A tryptophan on a helix is the lone aromatic residue in a binding site otherwise made of acidic, polar and aliphatic side chains. The site belongs to our target, a bacterial addiction module antidote protein of the HigA family. The binder is a nanobody, and residues are numbered sequentially along each chain, not by an antibody scheme.

The target: MTRMHNPPHPGETLREDVLPALGLNVTAAAEQLRVTRAALSRVLNGRAAISPEMALRIEGWLGIENGGRADTWLSQQAAYDLWKARKAGAPKVTKASIAQSTSAA

The starting nanobody: QVQLQESGGGLVQAGGSLRLSCAASGYTYSINYTGWYRQAPGKEREFVAAIWRSGSTSYADSVKGRFTISRDNAKNTVYLQMNSLKPEDTAVYYCAAIASIGPLRARYWGQGTQVTVSS

Predicted complex (target, then binder):
Amino acid sequence: MTRMHNPPHPGETLREDVLPALGLNVTAAAEQLRVTRAALSRVLNGRAAISPEMALRIEGWLGIENGGRADTWLSQQAAYDLWKARKAGAPKVTKASIAQSTSAA
Amino acid sequence: QVQLQESGGGLVQAGGSLRLSCAASGYTYSINYTGWYRQAPGKEREFVAAIWRSGSTSYADSVKGRFTISRDNAKNTVYLQMNSLKPEDTAVYYCAAIASIGPLRARYWGQGTQVTVSS
């Protein structure tokens, strides 16, 4: 699958879809997830990454069948982080010397 | 990968009923959540109702008791039964699905269907 152009931060999905569907404000969601309101707010607003611990809390909270799988939350975060890093400019590196016996590229 | 097609919108008098449909195709087994949202002119899109893969349902306070969301898994279709319609329910209604395909999560939108409630 090709990488997404401008993938959303996973906090956007929580803020725009999950919390409204659960009928929860930030304070109530933080209580259920057993995190501080400030910690959750930073994730919802894209100011903090979803950590593995937070991903596991979301998995327990929603359940696997309802889209809670921790690995999908982490993958979404990684896609966002990589997209953002590419927009900032790829680091300069020296290309490795790899011997090739065919004309490729 | 998931396509959604809404139908069932139209013009109805206050107090009337409409049923919206959201037919899904593609990787429908990957859908964890289907929701209805609406947007009136000059307003932000707002949540209306959702059905989770588990079968649990959720409703915005403004529609509780009047709207019912349901699912027919055989047809890959989610319905929104709207009863006791009011002029303030006038909006474009969108369905959205959140799906997990392998390690990827994506949200898919339908194109929307107009609902107009006349007084």

Every structure and every change in binding here is computed, not measured. Each candidate is built on the best design so far, the incumbent, and judged against it.

Is the candidate with R53->Y and S54->D, both in CDR2, better than the incumbent, worse, or the same?

Result: The same, near enough, in predicted binding, so neither substitution stays. Tyrosine keeps arginine's packing against target E65 and its backbone hydrogen bond to target N66. Aspartate bonds to N66 as serine does, while its packing shifts from E65 to N66.

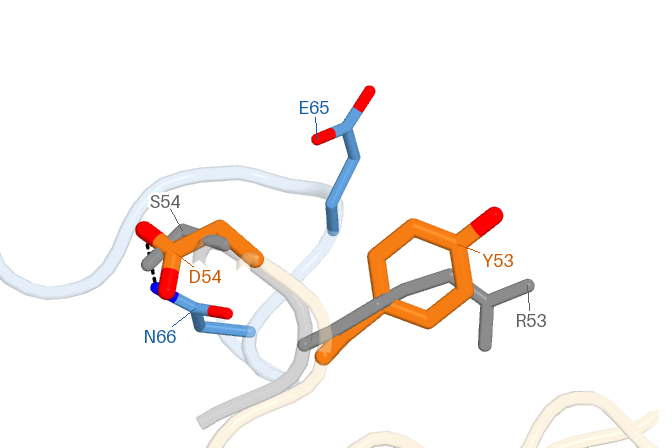
R53->Y and S54->D beside target E65 and N66, with old side chains gray, new ones orange and target residues blue. Throughout, dashed lines are the polar contacts of just the one model drawn; the text follows the consensus of the predictions, so the two can differ.

Suppose a colleague thinks that R53->K, with I98->K in CDR3, weakens binding. Do you agree?

Result: The prediction agrees, and the incumbent stays. Binder R53 originally rests against target E65, and binder I98 against target D17. Lysines near two acids sound attractive, but this candidate cannot be placed reliably on the target, so contacts cannot explain the loss.

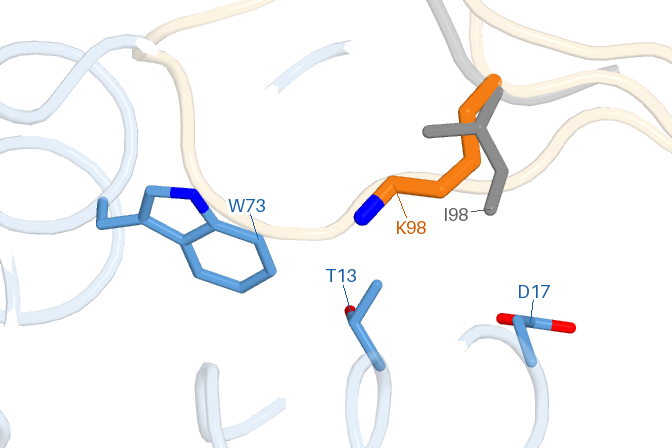
I98->K, laid onto the incumbent's pose, near target T13, D17 and W73.

Could R53->Y alone give the binder a tighter hold?

Result: No, the predicted hold stays similar, and arginine remains. The modelled pose is uncertain, so we cannot say whether tyrosine keeps arginine's contacts with target E65 and N66 here.

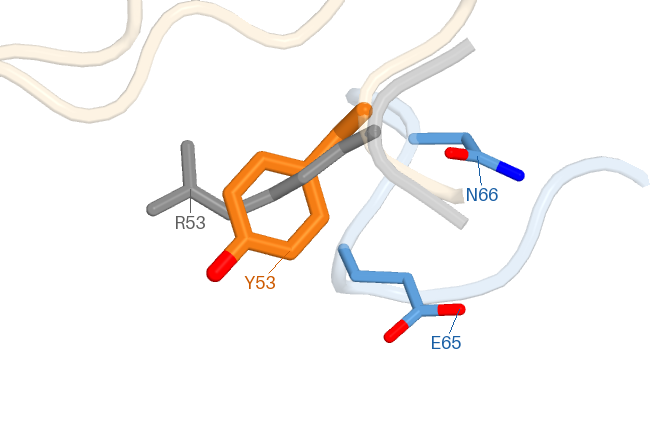
R53->Y near target E65 and N66.

Do Y33->L in CDR1 and S58->N in CDR2 reduce affinity?

Result: No, predicted affinity rises greatly, and this candidate becomes the incumbent. Where tyrosine touches target A21, leucine touches both A21 and D17. Asparagine keeps serine's packing on A21 but moves its hydrogen bond from the backbone of target A21 to that of P20.

Nearby, binder W52 now bonds to the A21 backbone, binder A50 settles against A21, and binder Y37 bonds to the backbone of target E16. The binder appears to seat more snugly around this helix end, where backbone carbonyls are typically free to accept hydrogen bonds. Neither substitution can claim the credit alone.

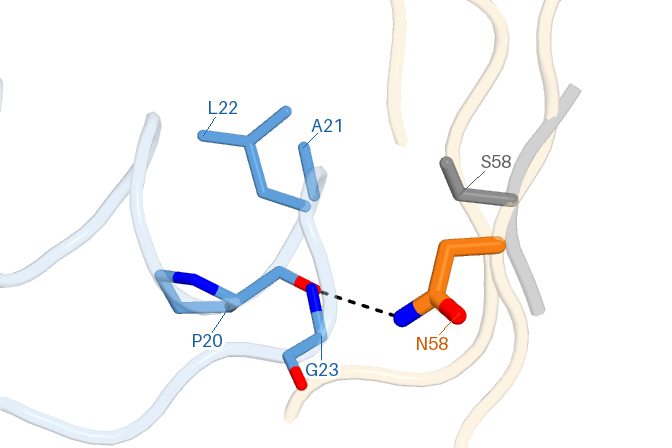
S58->N beside target P20, A21, L22 and G23.

Does the candidate with N32->Y in CDR1 and R107->K in CDR3 show enhanced affinity?

Result: No, computed affinity is comparable, and neither is kept. Tyrosine lies against target N66 and G67 just as asparagine does. Arginine forms salt bridges with target E12 and D17, whereas lysine bridges only to D17, and binder Y37 loses its bond to target E16. These losses may be minor or offset.

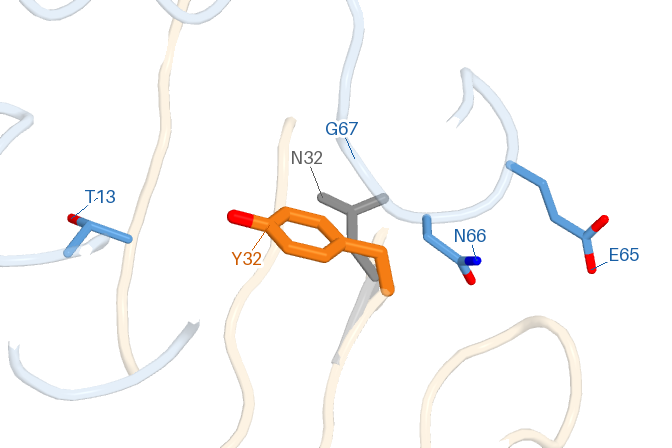
N32->Y near target T13, E65, N66 and G67.

With R105->Q in CDR3, does the binder become less sticky?

Result: No, it is predicted to be stickier, and Q105 is carried forward. Glutamine gives up arginine's hydrogen bond to the target's G67 backbone and its packing on Q76, yet still lies against target T72 and W73 and bonds to Q76. Lost contacts do not explain a gain. Perhaps a neutral side chain is less costly to shield from water beside the tryptophan.

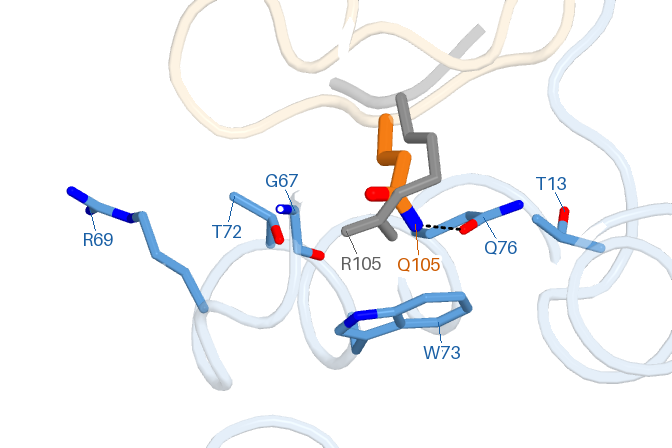
R105->Q among target G67, R69, T72, W73 and Q76.

Where would you rank the CDR3 pair S100->T and Q105->P: above the incumbent, below it, or level?

Result: Far below in predicted binding, so both are dropped. Threonine, like serine, only grazes target T72. Proline touches target T72 and Q76 but loses glutamine's contact with W73 and its hydrogen bond to Q76. Because proline constrains the backbone and cannot donate a hydrogen bond, it is the likelier cause, though it is not tested alone.

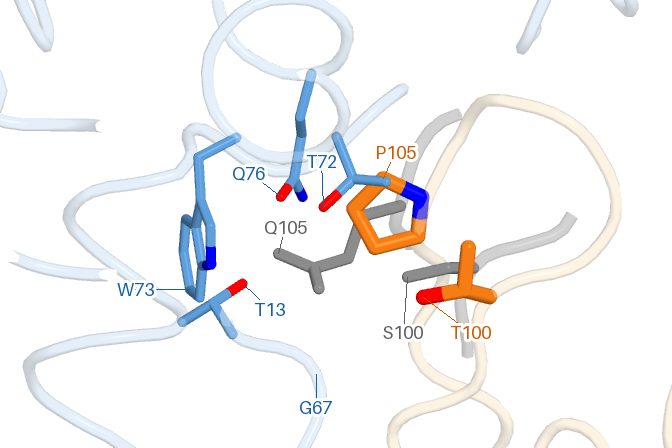
Q105->P and S100->T near target T72, W73 and Q76.

Is it true that the candidate with N32->R and S54->N binds more poorly?

Result: Yes, far more poorly by prediction, and the incumbent stands. Arginine keeps asparagine's packing on target N66 and G67. At binder position 54 the backbone bond to N66 survives, but serine's additional hydrogen bond gives way to simple packing. Binder R53 also loses its bond to the backbone of target E65. Larger side chains may disturb the fit against this target loop, but we cannot divide the blame.

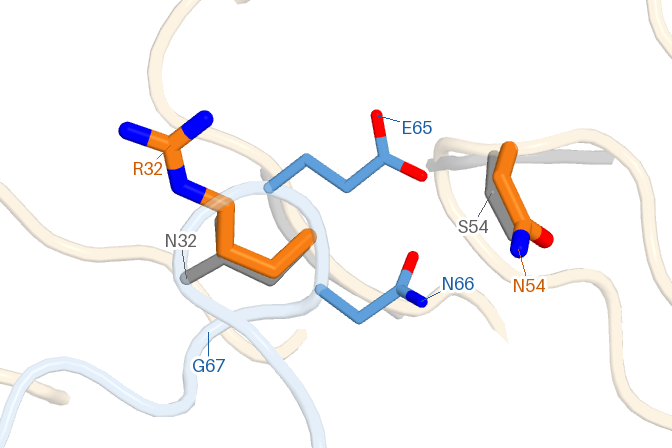
N32->R and S54->N beside target E65, N66 and G67.

Could I98->L and Q105->F tighten the binder's hold?

Result: Yes, the modelled hold is tighter, and both join the incumbent. Leucine rests on target T13 where isoleucine rests on D17. Phenylalanine covers target T72, W73 and Q76, with a backbone hydrogen bond to Q76 in place of glutamine's bond. The gain comes even though binder Y37 loses its bond to target D17. An aromatic ring plausibly suits the tryptophan's nonpolar surface, but leucine may contribute too.

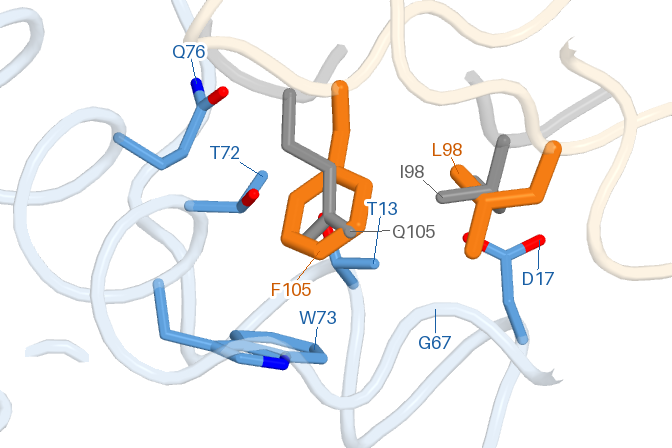
Q105->F and I98->L near target T13, D17, T72, W73 and Q76.

Does S100->N lower affinity?

Result: No, predicted affinity seems steady, and serine stays. Serine just brushes target G67 and T72, and asparagine brushes only T72, as befits a position at the rim. Binder F105 gains contact with target P10 and T13, while binder Y37 and R107 lose their links to target E16 and E12, respectively. These shifts may cancel.

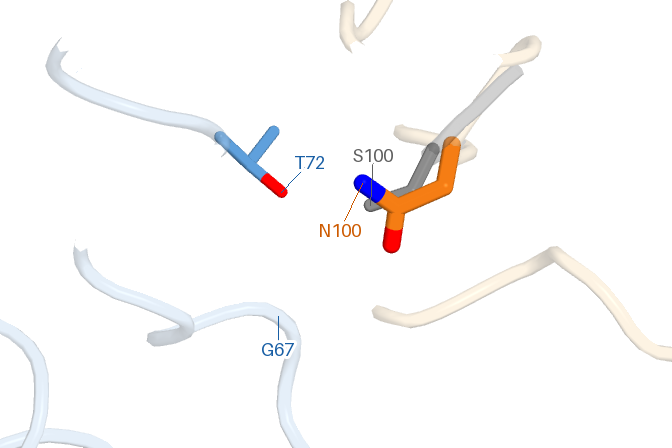
S100->N near target G67 and T72.

Does I101->V, in CDR3, enhance affinity over the incumbent?

Result: No, the two are computed to be comparable, and isoleucine remains. Neither side chain makes a lasting contact with the target, so removing a carbon here probably leaves the interface undisturbed.

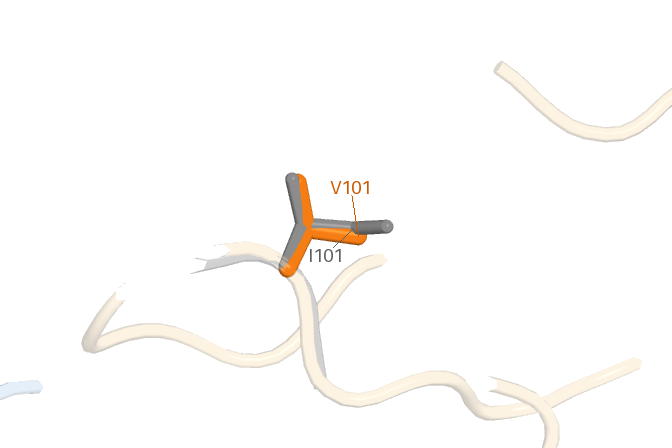
I101->V, with no target residue close enough to be drawn.

Does R53->E make the binder less sticky toward the target?

Result: Yes, it is predicted to be less sticky, so arginine stays. In the incumbent, R53 lies against target E65, bonds to its backbone, and makes a backbone hydrogen bond to target N66. Glutamate keeps only the packing. It also brings a negative charge up to the acidic E65, which probably adds repulsion.

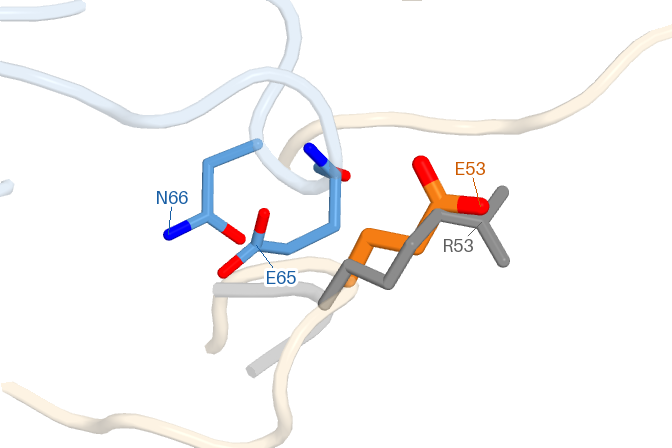
R53->E beside target E65 and N66.

Do N32->D and F105->Y leave binding better, worse, or unchanged?

Result: Far worse, according to the prediction, and neither is kept. Aspartate touches target N66 and G67 as asparagine does. Tyrosine adds hydrogen bonds to target W73 and the G67 backbone but loses phenylalanine's packing on Q76, and binder N58 parts from target L22. New hydrogen bonds, then, guarantee nothing. Burying the hydroxyl may be costly, or the new acid may sit badly by the loop bearing target E65.

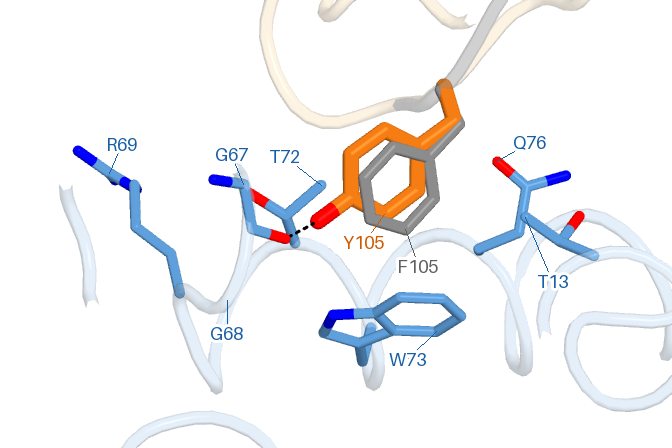
F105->Y among target G67, T72, W73 and Q76.

A colleague expects R53->D to bind more poorly than the incumbent. What is your opinion?

Result: Predicted binding is indeed much poorer, and R53 is retained. Aspartate loses arginine's hydrogen bonds and scarcely reaches target E65 or N66. It has glutamate's charge on a shorter side chain, so the loss of packing as well may explain the steeper fall.

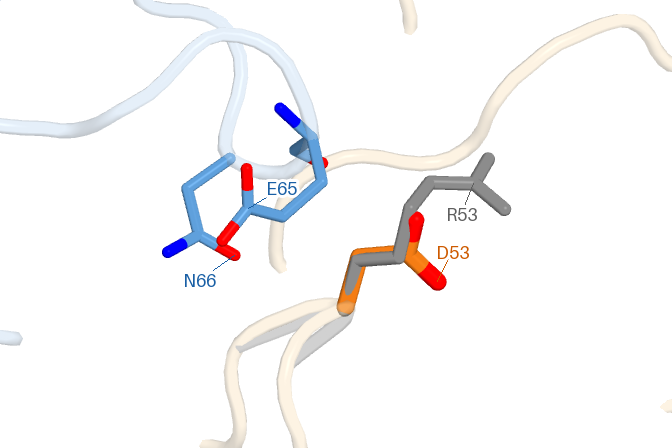
R53->D near target E65 and N66.

Could N32->I with F105->V give a firmer hold?

Result: No, the modelled hold is far looser, and the incumbent stays. Isoleucine preserves asparagine's contacts with target N66 and G67. Valine keeps the backbone bond to target Q76 but none of phenylalanine's packing on T72, W73 and Q76. Binder L104 loses contact with target A79 and binder R53 its bond to N66, although binder L98 gains contact with target D17. Valine seems too short for this surface, though isoleucine may share responsibility.

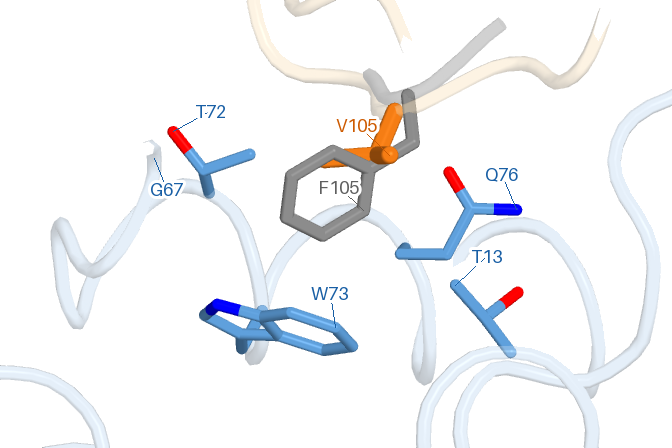
F105->V near target T72, W73 and Q76.

With S54->G and L98->F, does the binder lose stickiness?

Result: Yes, it is computed to be less sticky, and both are set aside. Glycine keeps the backbone bond to target N66 but has no hydroxyl for serine's other bond. Phenylalanine rests on target T13 like leucine, gaining no new partner for its bulk, and binder R107 loses its salt bridge to target E12. Either substitution could account for the decline.

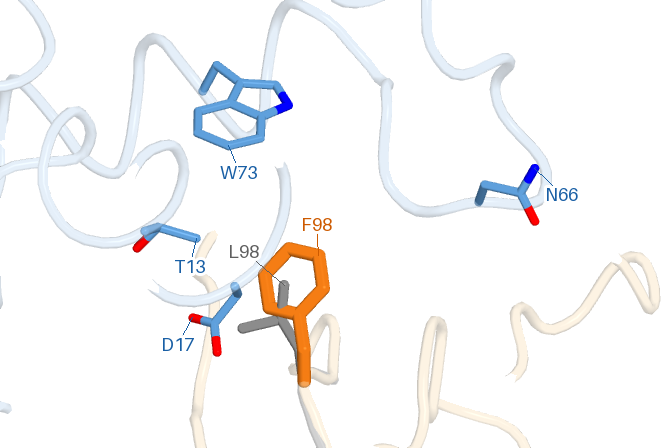
L98->F near target T13, D17, N66 and W73.

The best design overall carries Y33->L, S58->N, I98->L and R105->F, the last reached by way of glutamine. It is predicted to bind far better than the start, and its interface is modelled with confidence.

Its sequence: QVQLQESGGGLVQAGGSLRLSCAASGYTYSINLTGWYRQAPGKEREFVAAIWRSGSTNYADSVKGRFTISRDNAKNTVYLQMNSLKPEDTAVYYCAALASIGPLFARYWGQGTQVTVSS

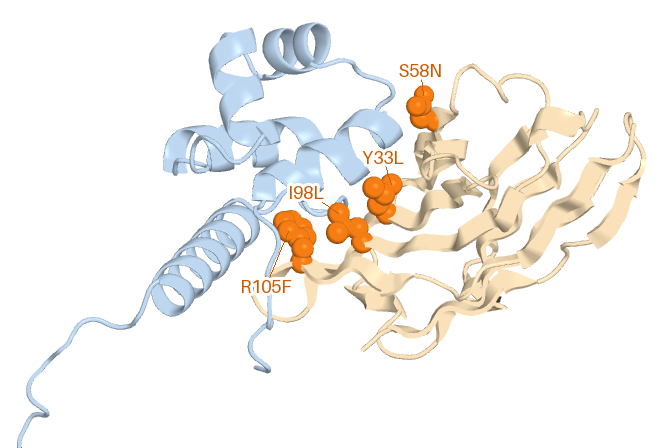
The whole complex, with the target pale blue, the binder pale orange and the side chains that differ from the start as orange spheres.

So what does this target want? Along its helix from E16 to L22, the predictions favor the pairing of a leucine at binder position 33 with a hydrogen-bonding asparagine at 58, supported by binder Y37, F47, A50 and W52. Against target T72, W73 and Q76, they favor an uncharged side chain at 105 long enough to reach the tryptophan, best of all phenylalanine together with leucine at 98. At the target loop from E65 to G67, they favor keeping binder N32, R53 and the small, polar S54, although tyrosine is tolerated at 53. Binder R107 supplies a positive charge for target E12 and D17, while the modest changes at 100 and 101 matter little when made alone.

The predictions most clearly disfavor an acid at binder position 53. On the less certain evidence of paired substitutions, they also disfavor proline, valine or tyrosine at 105, lysine or phenylalanine at 98, asparagine or glycine at 54, and arginine, aspartate or isoleucine at 32.